User: What surface does this 65-residue minibinder cover on its target, a type II toxin-antitoxin system RelE/ParE family toxin from Chromatiaceae?

Target: MTQVRLTRGALDDIRRVLRCSEAEFGVAARTRYRILLDQALRDLAEDQGRIGVKSITDVRPGYFVYHLKWSKARVGGASVGRPRHLLVFSVDATGDVIIAAVAHEREMLERHLNP

Starting binder: VNLFDIIFEAIEDAGFSVSEFELELKDGNWYLWSPDGEPVPFDTDKMTDAEIRAELDAFLARVRQ

Folding the sequences together gives this model.
């Protein structure tokens, strides 16, 4: 029970986030953000209910969010100074984590979940 | 290892959109899924960046068929 799946939308969100990070802050910042994203996905694969996971049933039934900041301390070496994104996910019938989006903390999750 | 960067570059170089694919983390390994449902695995602990890219290029050529 260690499967995490990035939907087509979530994978494209990651592409955009990394491209923006590079454009604004350079390649080193992109690399640190990529490492943080990988760590966060692995942390959810290990424990989908770890510290920082919040239910958003009042916005979208069956969905959770996990801010990347909660994985910051688990990254070795240089880390992202102030992570600004969260993972939006659900858990399917087999217990697998399905990442629906990677959203900026100020965006309404409803906009990403209700296209 | 720059797995996301390699995947995005390979997909775009082959003329696909990243949004045509899904990516899965299973037991520490990454798997790229296409609409055809046949995943390609990547063992980032044992494969070089060049080996990963070659596997991706081969996979994407099959998807185009």
């Amino acid at each position: 029970m260690t499967q995490v799946r990035l939907t087509r939308g979530a994978l494209d969100d990651i592409r955009r986030v990394l491209r923006c990070s590079e454009a604004e802050f350079g390649v080193a910042a992109r690399t640190r953000y990529r490492i943080l994203l990988d760590q966060a996905l692995r942390d959810l694969a290990e424990d989908q209910g770890r510290i920082g996971v919040k239910s958003i049933t009042d916005v979208r039934p069956g969905y959770f969010v996990y801010h990347l900041k909660w994985s910051k301390a688990r990254v070795g070496g240089a880390s992202v100074g102030r992570p600004r994104h969260l993972l939006v996910f659900s858990v399917d019938a087999t217990g697998d984590v399905i990442i629906a989006a990677v959203a900026h903390e100020r965006e309404m999750l409803e906009r990403h979940l209700n296209p | 290892v720059n797995l996301f960067d390699i995947i995005f570059e390979a997909i775009e170089d082959a003329g696909f959109s990243v949004s045509e694919f899904e990516l899965e983390l299973k037991d520490g390994n990454w798997y790229l899924w296409s609409p055809d449902g046949e995943p390609v695995p990547f063992d980032t602990d044992k494969m070089t960046d060049a080996e990963i890219r070659a596997e991706l290029d081969a996979f994407l050529a099959r998807v185009r068929q």

Reply: It covers the edge of the target's first strand and the neighbouring helices, where hydrophobic side chains lie among many arginines. Every structure and outcome here is computed, and none comes from a binding measurement.

User: Does L25→V in the binder hurt binding?

Reply: Yes, predicted binding falls sharply. In the binder's first strand, L25 makes a backbone hydrogen bond with target V4 and rests against target R42. Valine keeps the bond but loses the R42 contact, probably because it is too short.

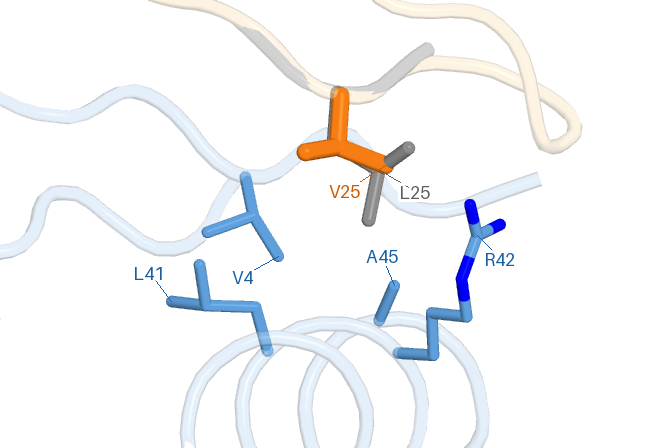
L25→V is shown near target V4, L41, R42 and A45, with the old side chain gray, the new one orange and target residues blue. Only one of the repeated predictions is pictured each time, with dashes for its possible hydrogen bonds; the discussion ignores those that don't recur across predictions.

User: Can E24→K be regarded as beneficial?

Reply: No, it is predicted to be detrimental. E24, in the same strand, only grazes target Q3, V4 and R5. Lysine hydrogen-bonds to Q3 and lies against R5, so the contacts do not explain the decline.

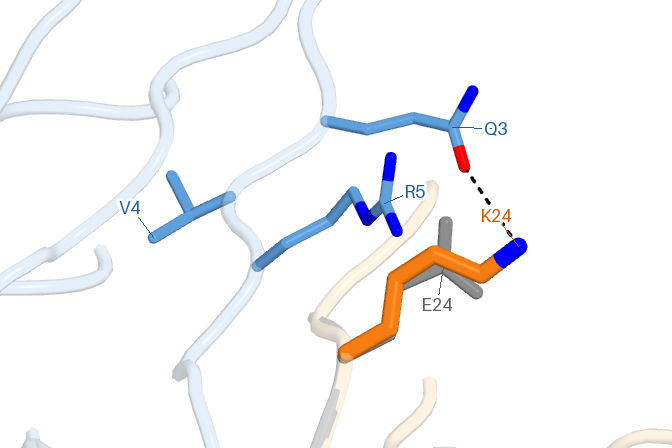
E24→K is shown beside target Q3, V4 and R5.

User: Should S19→N be avoided?

Reply: No, it boosts predicted binding. This loop serine only brushes target R8 and D12, whereas the longer asparagine settles against D12, which may improve the fit. Binder F4 also gains contact with target L11 and D38, while binder W30 leaves target L6. This mutant becomes the best design so far, and N19 carries forward.

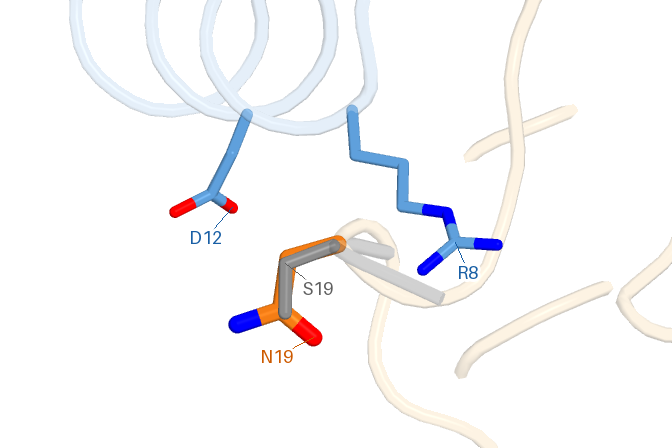
S19→N is shown with target R8 and D12.

User: Should I prioritize E24→K with W30→Y when choosing binders to make?

Reply: There is no particular reason to, as expected binding is about unchanged. K24 again hydrogen-bonds to target Q3. In the binder's second strand, Y30 keeps tryptophan's contact with target L41 and adds a hydrogen bond to target D38. The new bonds bring no net gain, and the pair is not kept.

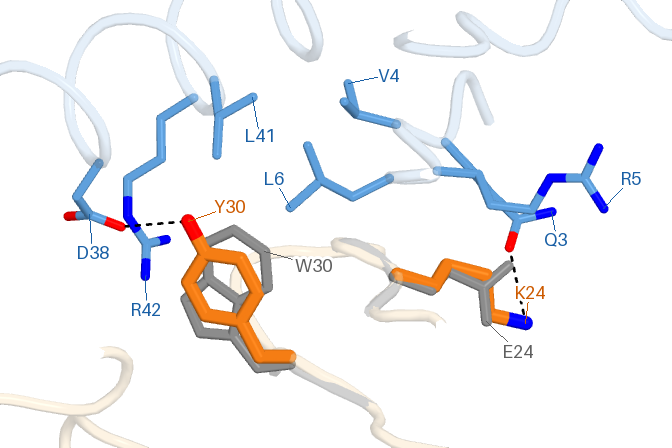
W30→Y and E24→K are shown with target Q3, R5, D38 and L41.

User: Does N2→Y with L25→V weaken or strengthen the binder's grip?

Reply: It greatly weakens the predicted grip. N2, in the binder's opening loop, normally hydrogen-bonds to target R34, and L25 reaches target R42. The mutant cannot be placed reliably, so its contacts are unknown. L25→V is damaging by itself in the starting design, so the tyrosine need not be to blame.

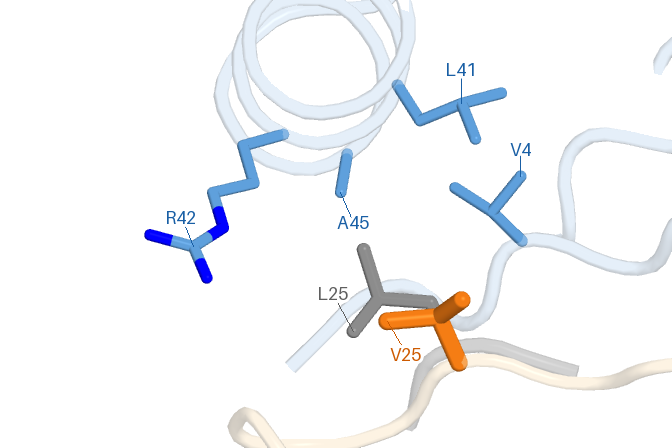
L25→V is shown among target V4, L41, R42 and A45.

User: What is the expected outcome of W30→Y alone, relative to the best design so far?

Reply: Binding is likely comparable, and the mutant is set aside. Position 30 trades contact with target L41 for a hydrogen bond to target D38. Binder L25 picks up L41, while binder F4 loses target L6, L11 and L41. The gains and losses may cancel.

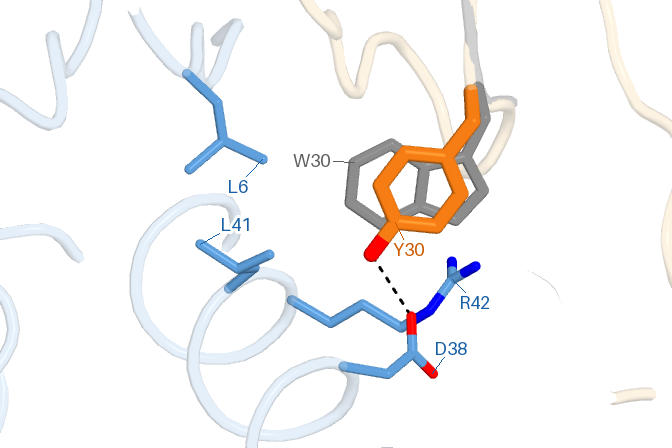
W30→Y is shown with target L6, D38, L41 and R42.

User: Does P35→S hurt binding?

Reply: No, modelled binding is essentially unchanged. This loop proline has no lasting contact with the target, and serine only skims target R8, apparently too lightly to matter. The proline stays.

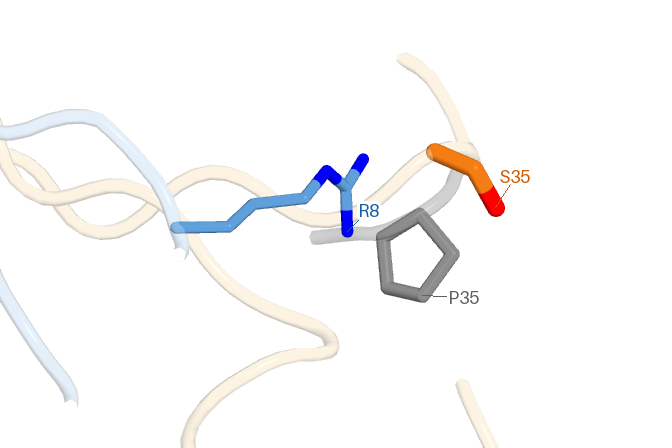
P35→S is shown near target R8.

User: Can W30→Y with P39→N be regarded as beneficial?

Reply: Yes, the pair is predicted to be beneficial. Y30 again gives up target L41 and bonds to target D38. Binder L25 gains L41, and binder F4 reaches target L18 while leaving L6, D38 and L41. Since W30→Y alone is neutral, P39→N appears to make the difference, by itself or together with tyrosine. Yet position 39, in the binder's third strand, has no steady target contact before or after, so the mechanism is unclear. Both replacements join the best design so far.

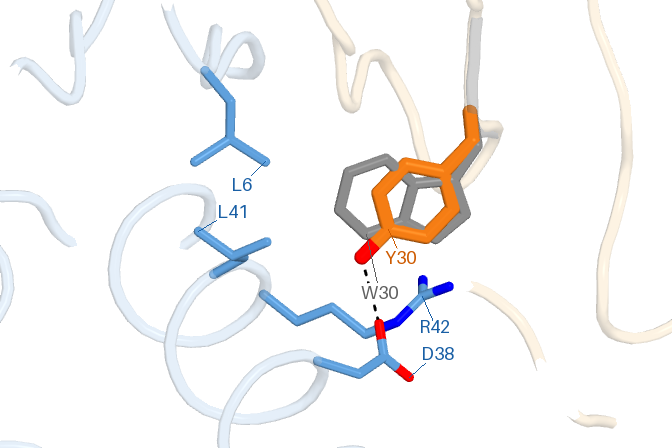
W30→Y is shown beside target L6, D38, L41 and R42.

User: Should N2→P with S34→D be avoided?

Reply: No, the pair raises computed binding. Proline loses asparagine's hydrogen bond to target R34 but still leans on that residue, and binder F4 regains target L6. Binder position 34, in the second strand, stays out of steady contact. Proline might stiffen the approach to the first helix, and aspartate might suit the arginine-rich target, but their effects cannot be separated. Both carry forward, alongside N19, Y30 and N39.

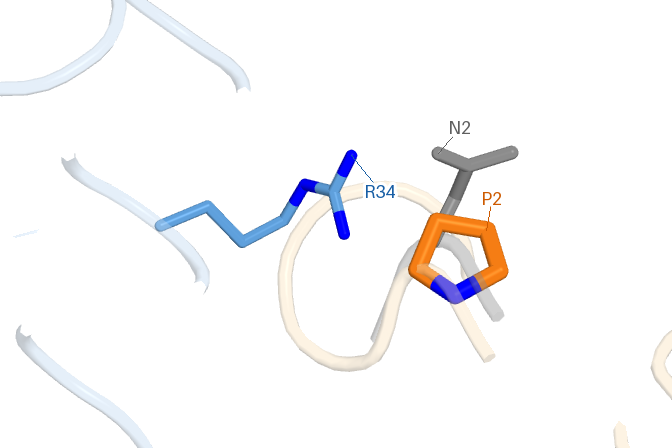
N2→P is shown next to target R34.

User: Should I prioritize F4→N with F8→R?

Reply: No, deprioritize it, because predicted binding falls steeply. From the binder's first helix, F4 nestles among target L6, L11, I14, L18 and R34, and F8 covers target L11, I14 and R15. The mutant has no dependable bound arrangement. Polar side chains probably suit this greasy patch poorly, and arginine may also repel R15.

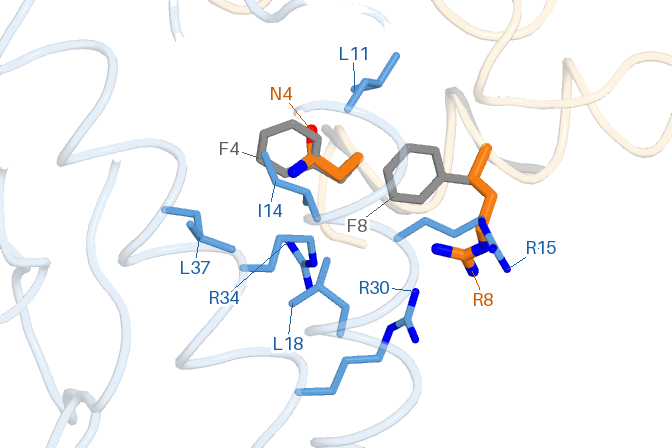
F4→N and F8→R, laid onto the earlier design's pose, are shown with target L11, I14, R15, L18 and R34.

User: Does F4→L with D45→G weaken or strengthen the grip?

Reply: It weakens the modelled grip severely. Leucine retains target R34 but loses L6, L11, I14 and L18, suggesting that it cannot fill the ring's space. In a binder loop, glycine removes D45's faint contact with target R42, and neighbouring T44 loses its hydrogen bond to that arginine. A salt bridge gained between binder E12 and target R15 does not compensate.

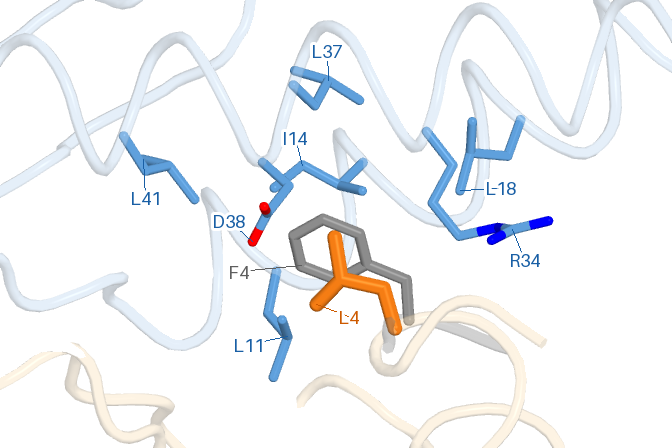
F4→L is shown among target L11, I14, L18 and R34.

User: What is the expected outcome of F4→L with E24→Q?

Reply: Binding is likely much impaired relative to the best design so far. Leucine again holds only target R34, and binder T44 again loses target R42, although glutamine adds a hydrogen bond to target Q3. Two mutants sharing F4→L and the same lost packing point toward the missing ring, though neither isolates it.

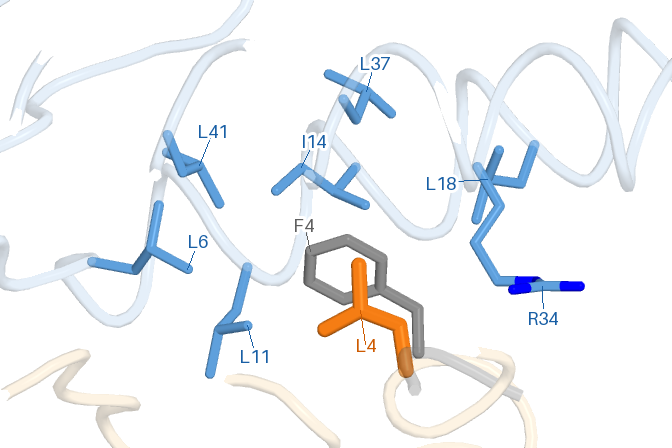
F4→L is shown with target L6, L11, I14, L18 and R34.

User: Does L25→A hurt binding?

Reply: Yes, it badly hurts predicted binding. Alanine preserves the backbone bond to target V4 but loses leucine's packing against target L41 and R42. The hydrogen bonds from binder Y30 to target D38 and binder T44 to target R42 also disappear. As with valine, strand pairing seems insufficient without a side chain long enough to reach the target helix.

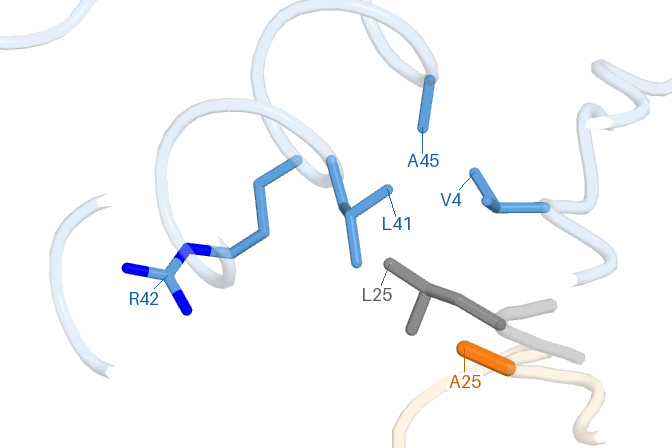
L25→A is shown near target V4, L41, R42 and A45.

User: Can E22→W with Y30→E be regarded as beneficial?

Reply: No, it is predicted to be highly detrimental. E22, in the binder's first strand, forms a salt bridge with target R5 and lies along T7 and R8, while Y30 bonds to target D38. No trustworthy complex emerges for the mutant. Tryptophan cannot make that salt bridge, and glutamate at 30 may repel D38, so either could contribute.

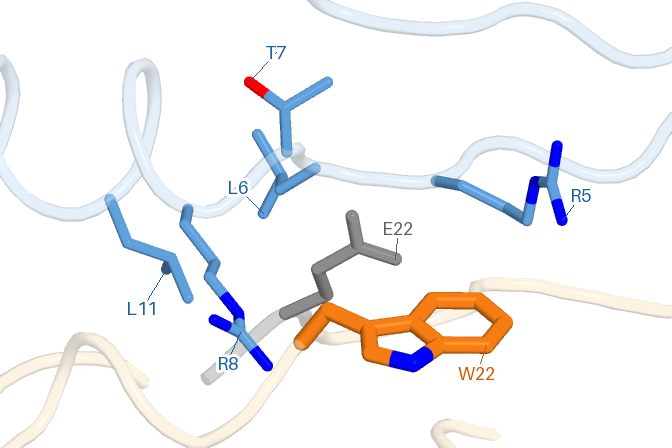
E22→W is shown with target R5, T7 and R8.

User: Should L3→F with D45→E be avoided?

Reply: Yes, expected binding drops. Position 3, in the binder's first helix, only grazes target R34 and D38 with either side chain. The longer E45 turns a faint contact with target R42 into a salt bridge, but binder F4 loses target L6 and L11 while gaining D38. That lost hydrophobic packing may outweigh the new charge pair.

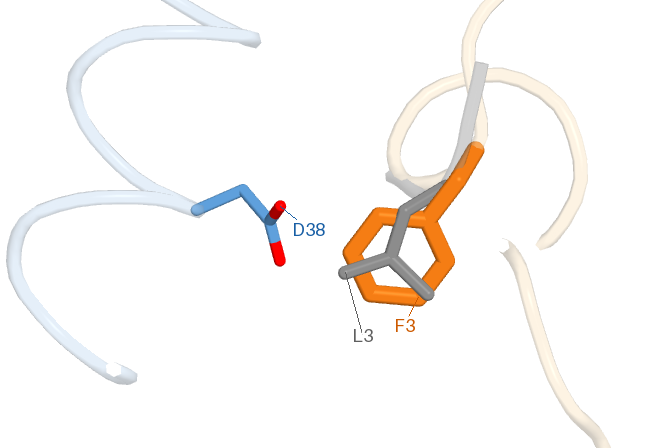
L3→F is shown beside target D38.

User: Should I prioritize V18→W with E22→W?

Reply: No, deprioritize it, as computed binding plunges. V18 sits in a binder loop against target L11, D12 and R15, and E22 pairs with target R5. The mutant's placement is too uncertain to give contacts. Crowding by the large rings and loss of the salt bridge are both plausible causes.

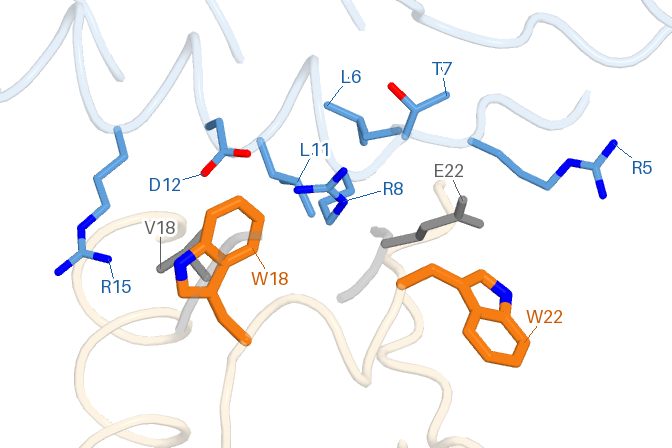
V18→W and E22→W are shown with target R5, R8, L11, D12 and R15.

User: Does F8→D with K26→R weaken or strengthen the grip?

Reply: It is predicted to weaken it greatly. F8 normally covers target L11, I14 and R15, and K26, in the binder's first strand, touches target Q3. The mutant has no convincing bound position. Putting a charge on the hydrophobic patch looks more disruptive than exchanging two basic residues, but that is an inference.

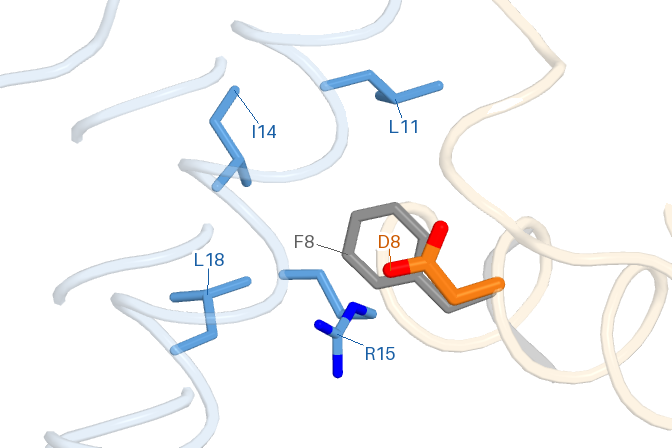
F8→D, laid onto the earlier design's pose, is shown with target L11, I14, R15 and L18.

User: What is the expected outcome of V1→A with E22→L?

Reply: Binding is likely far poorer than in the best design so far. V1, at the binder's tip, hardly meets target R34, whereas E22 engages target R5, T7 and R8. The new contacts cannot be modelled reliably. Losing the negative charge at 22 is the likelier cause, though it is not tested alone.

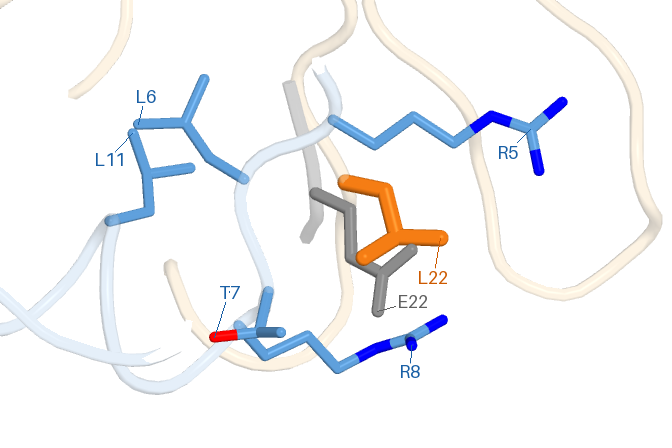
E22→L is shown near target R5, T7 and R8.

User: Does V18→N with Y30→Q hurt binding?

Reply: Yes, predicted binding suffers heavily. Asparagine keeps target L11 and D12 but loses R15, and glutamine fails to replace tyrosine's bond to target D38. Binder N19 also leaves D12, and binder L25 and T44 both let go of target R42. The interface seems to loosen in two places, with neither replacement singled out.

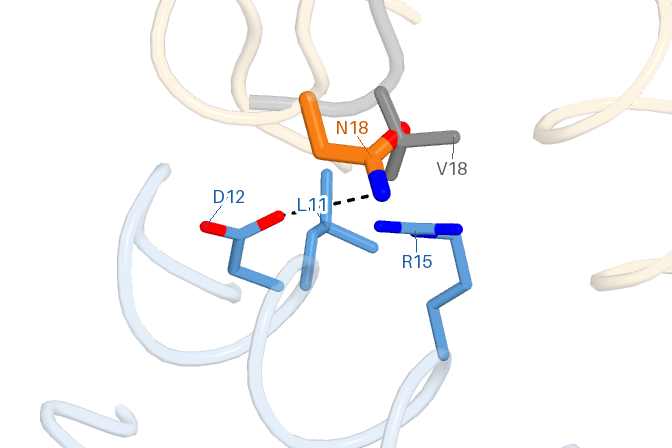
V18→N is shown with target L11, D12 and R15.

User: Which design is best overall?

Reply: The one combining N2→P, S19→N, W30→Y, S34→D and P39→N. It is predicted to bind far better than the starting design, and its interface is modelled with confidence.

Final binder: VPLFDIIFEAIEDAGFSVNEFELELKDGNYYLWDPDGENVPFDTDKMTDAEIRAELDAFLARVRQ

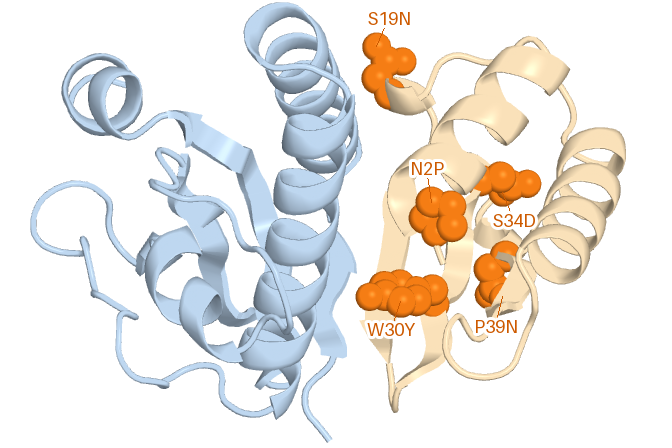
The final complex is shown with the target pale blue, the binder pale orange and side chains that differ from the start as orange spheres.

User: What does this target want from a binder?

Reply: The predictions favor a hydrophobic centre beside a paired strand. Binder F4 and F8 lay aromatic rings over the patch around target L11 and I14, with compact V18 alongside. The backbones of binder L23 and L25 pair with target L6 and V4, and position 25 appears to need leucine's reach toward target L41 and R42.

Around that centre, the favored design meets arginines with acids: binder E22 pairs with target R5, and binder D5 with target R30 and R34. Binder P2, N19, Y30 and T44 complete the rim against target R34, D12, D38 and R42, respectively.

The predictions argue most directly against shortening L25. Paired replacements also caution against shrinking F4, making positions 4, 8 or 18 polar, enlarging V18, or giving position 22 a hydrophobic side chain. An extra hydrogen bond or salt bridge at the edge is not expected to repay lost packing in the centre.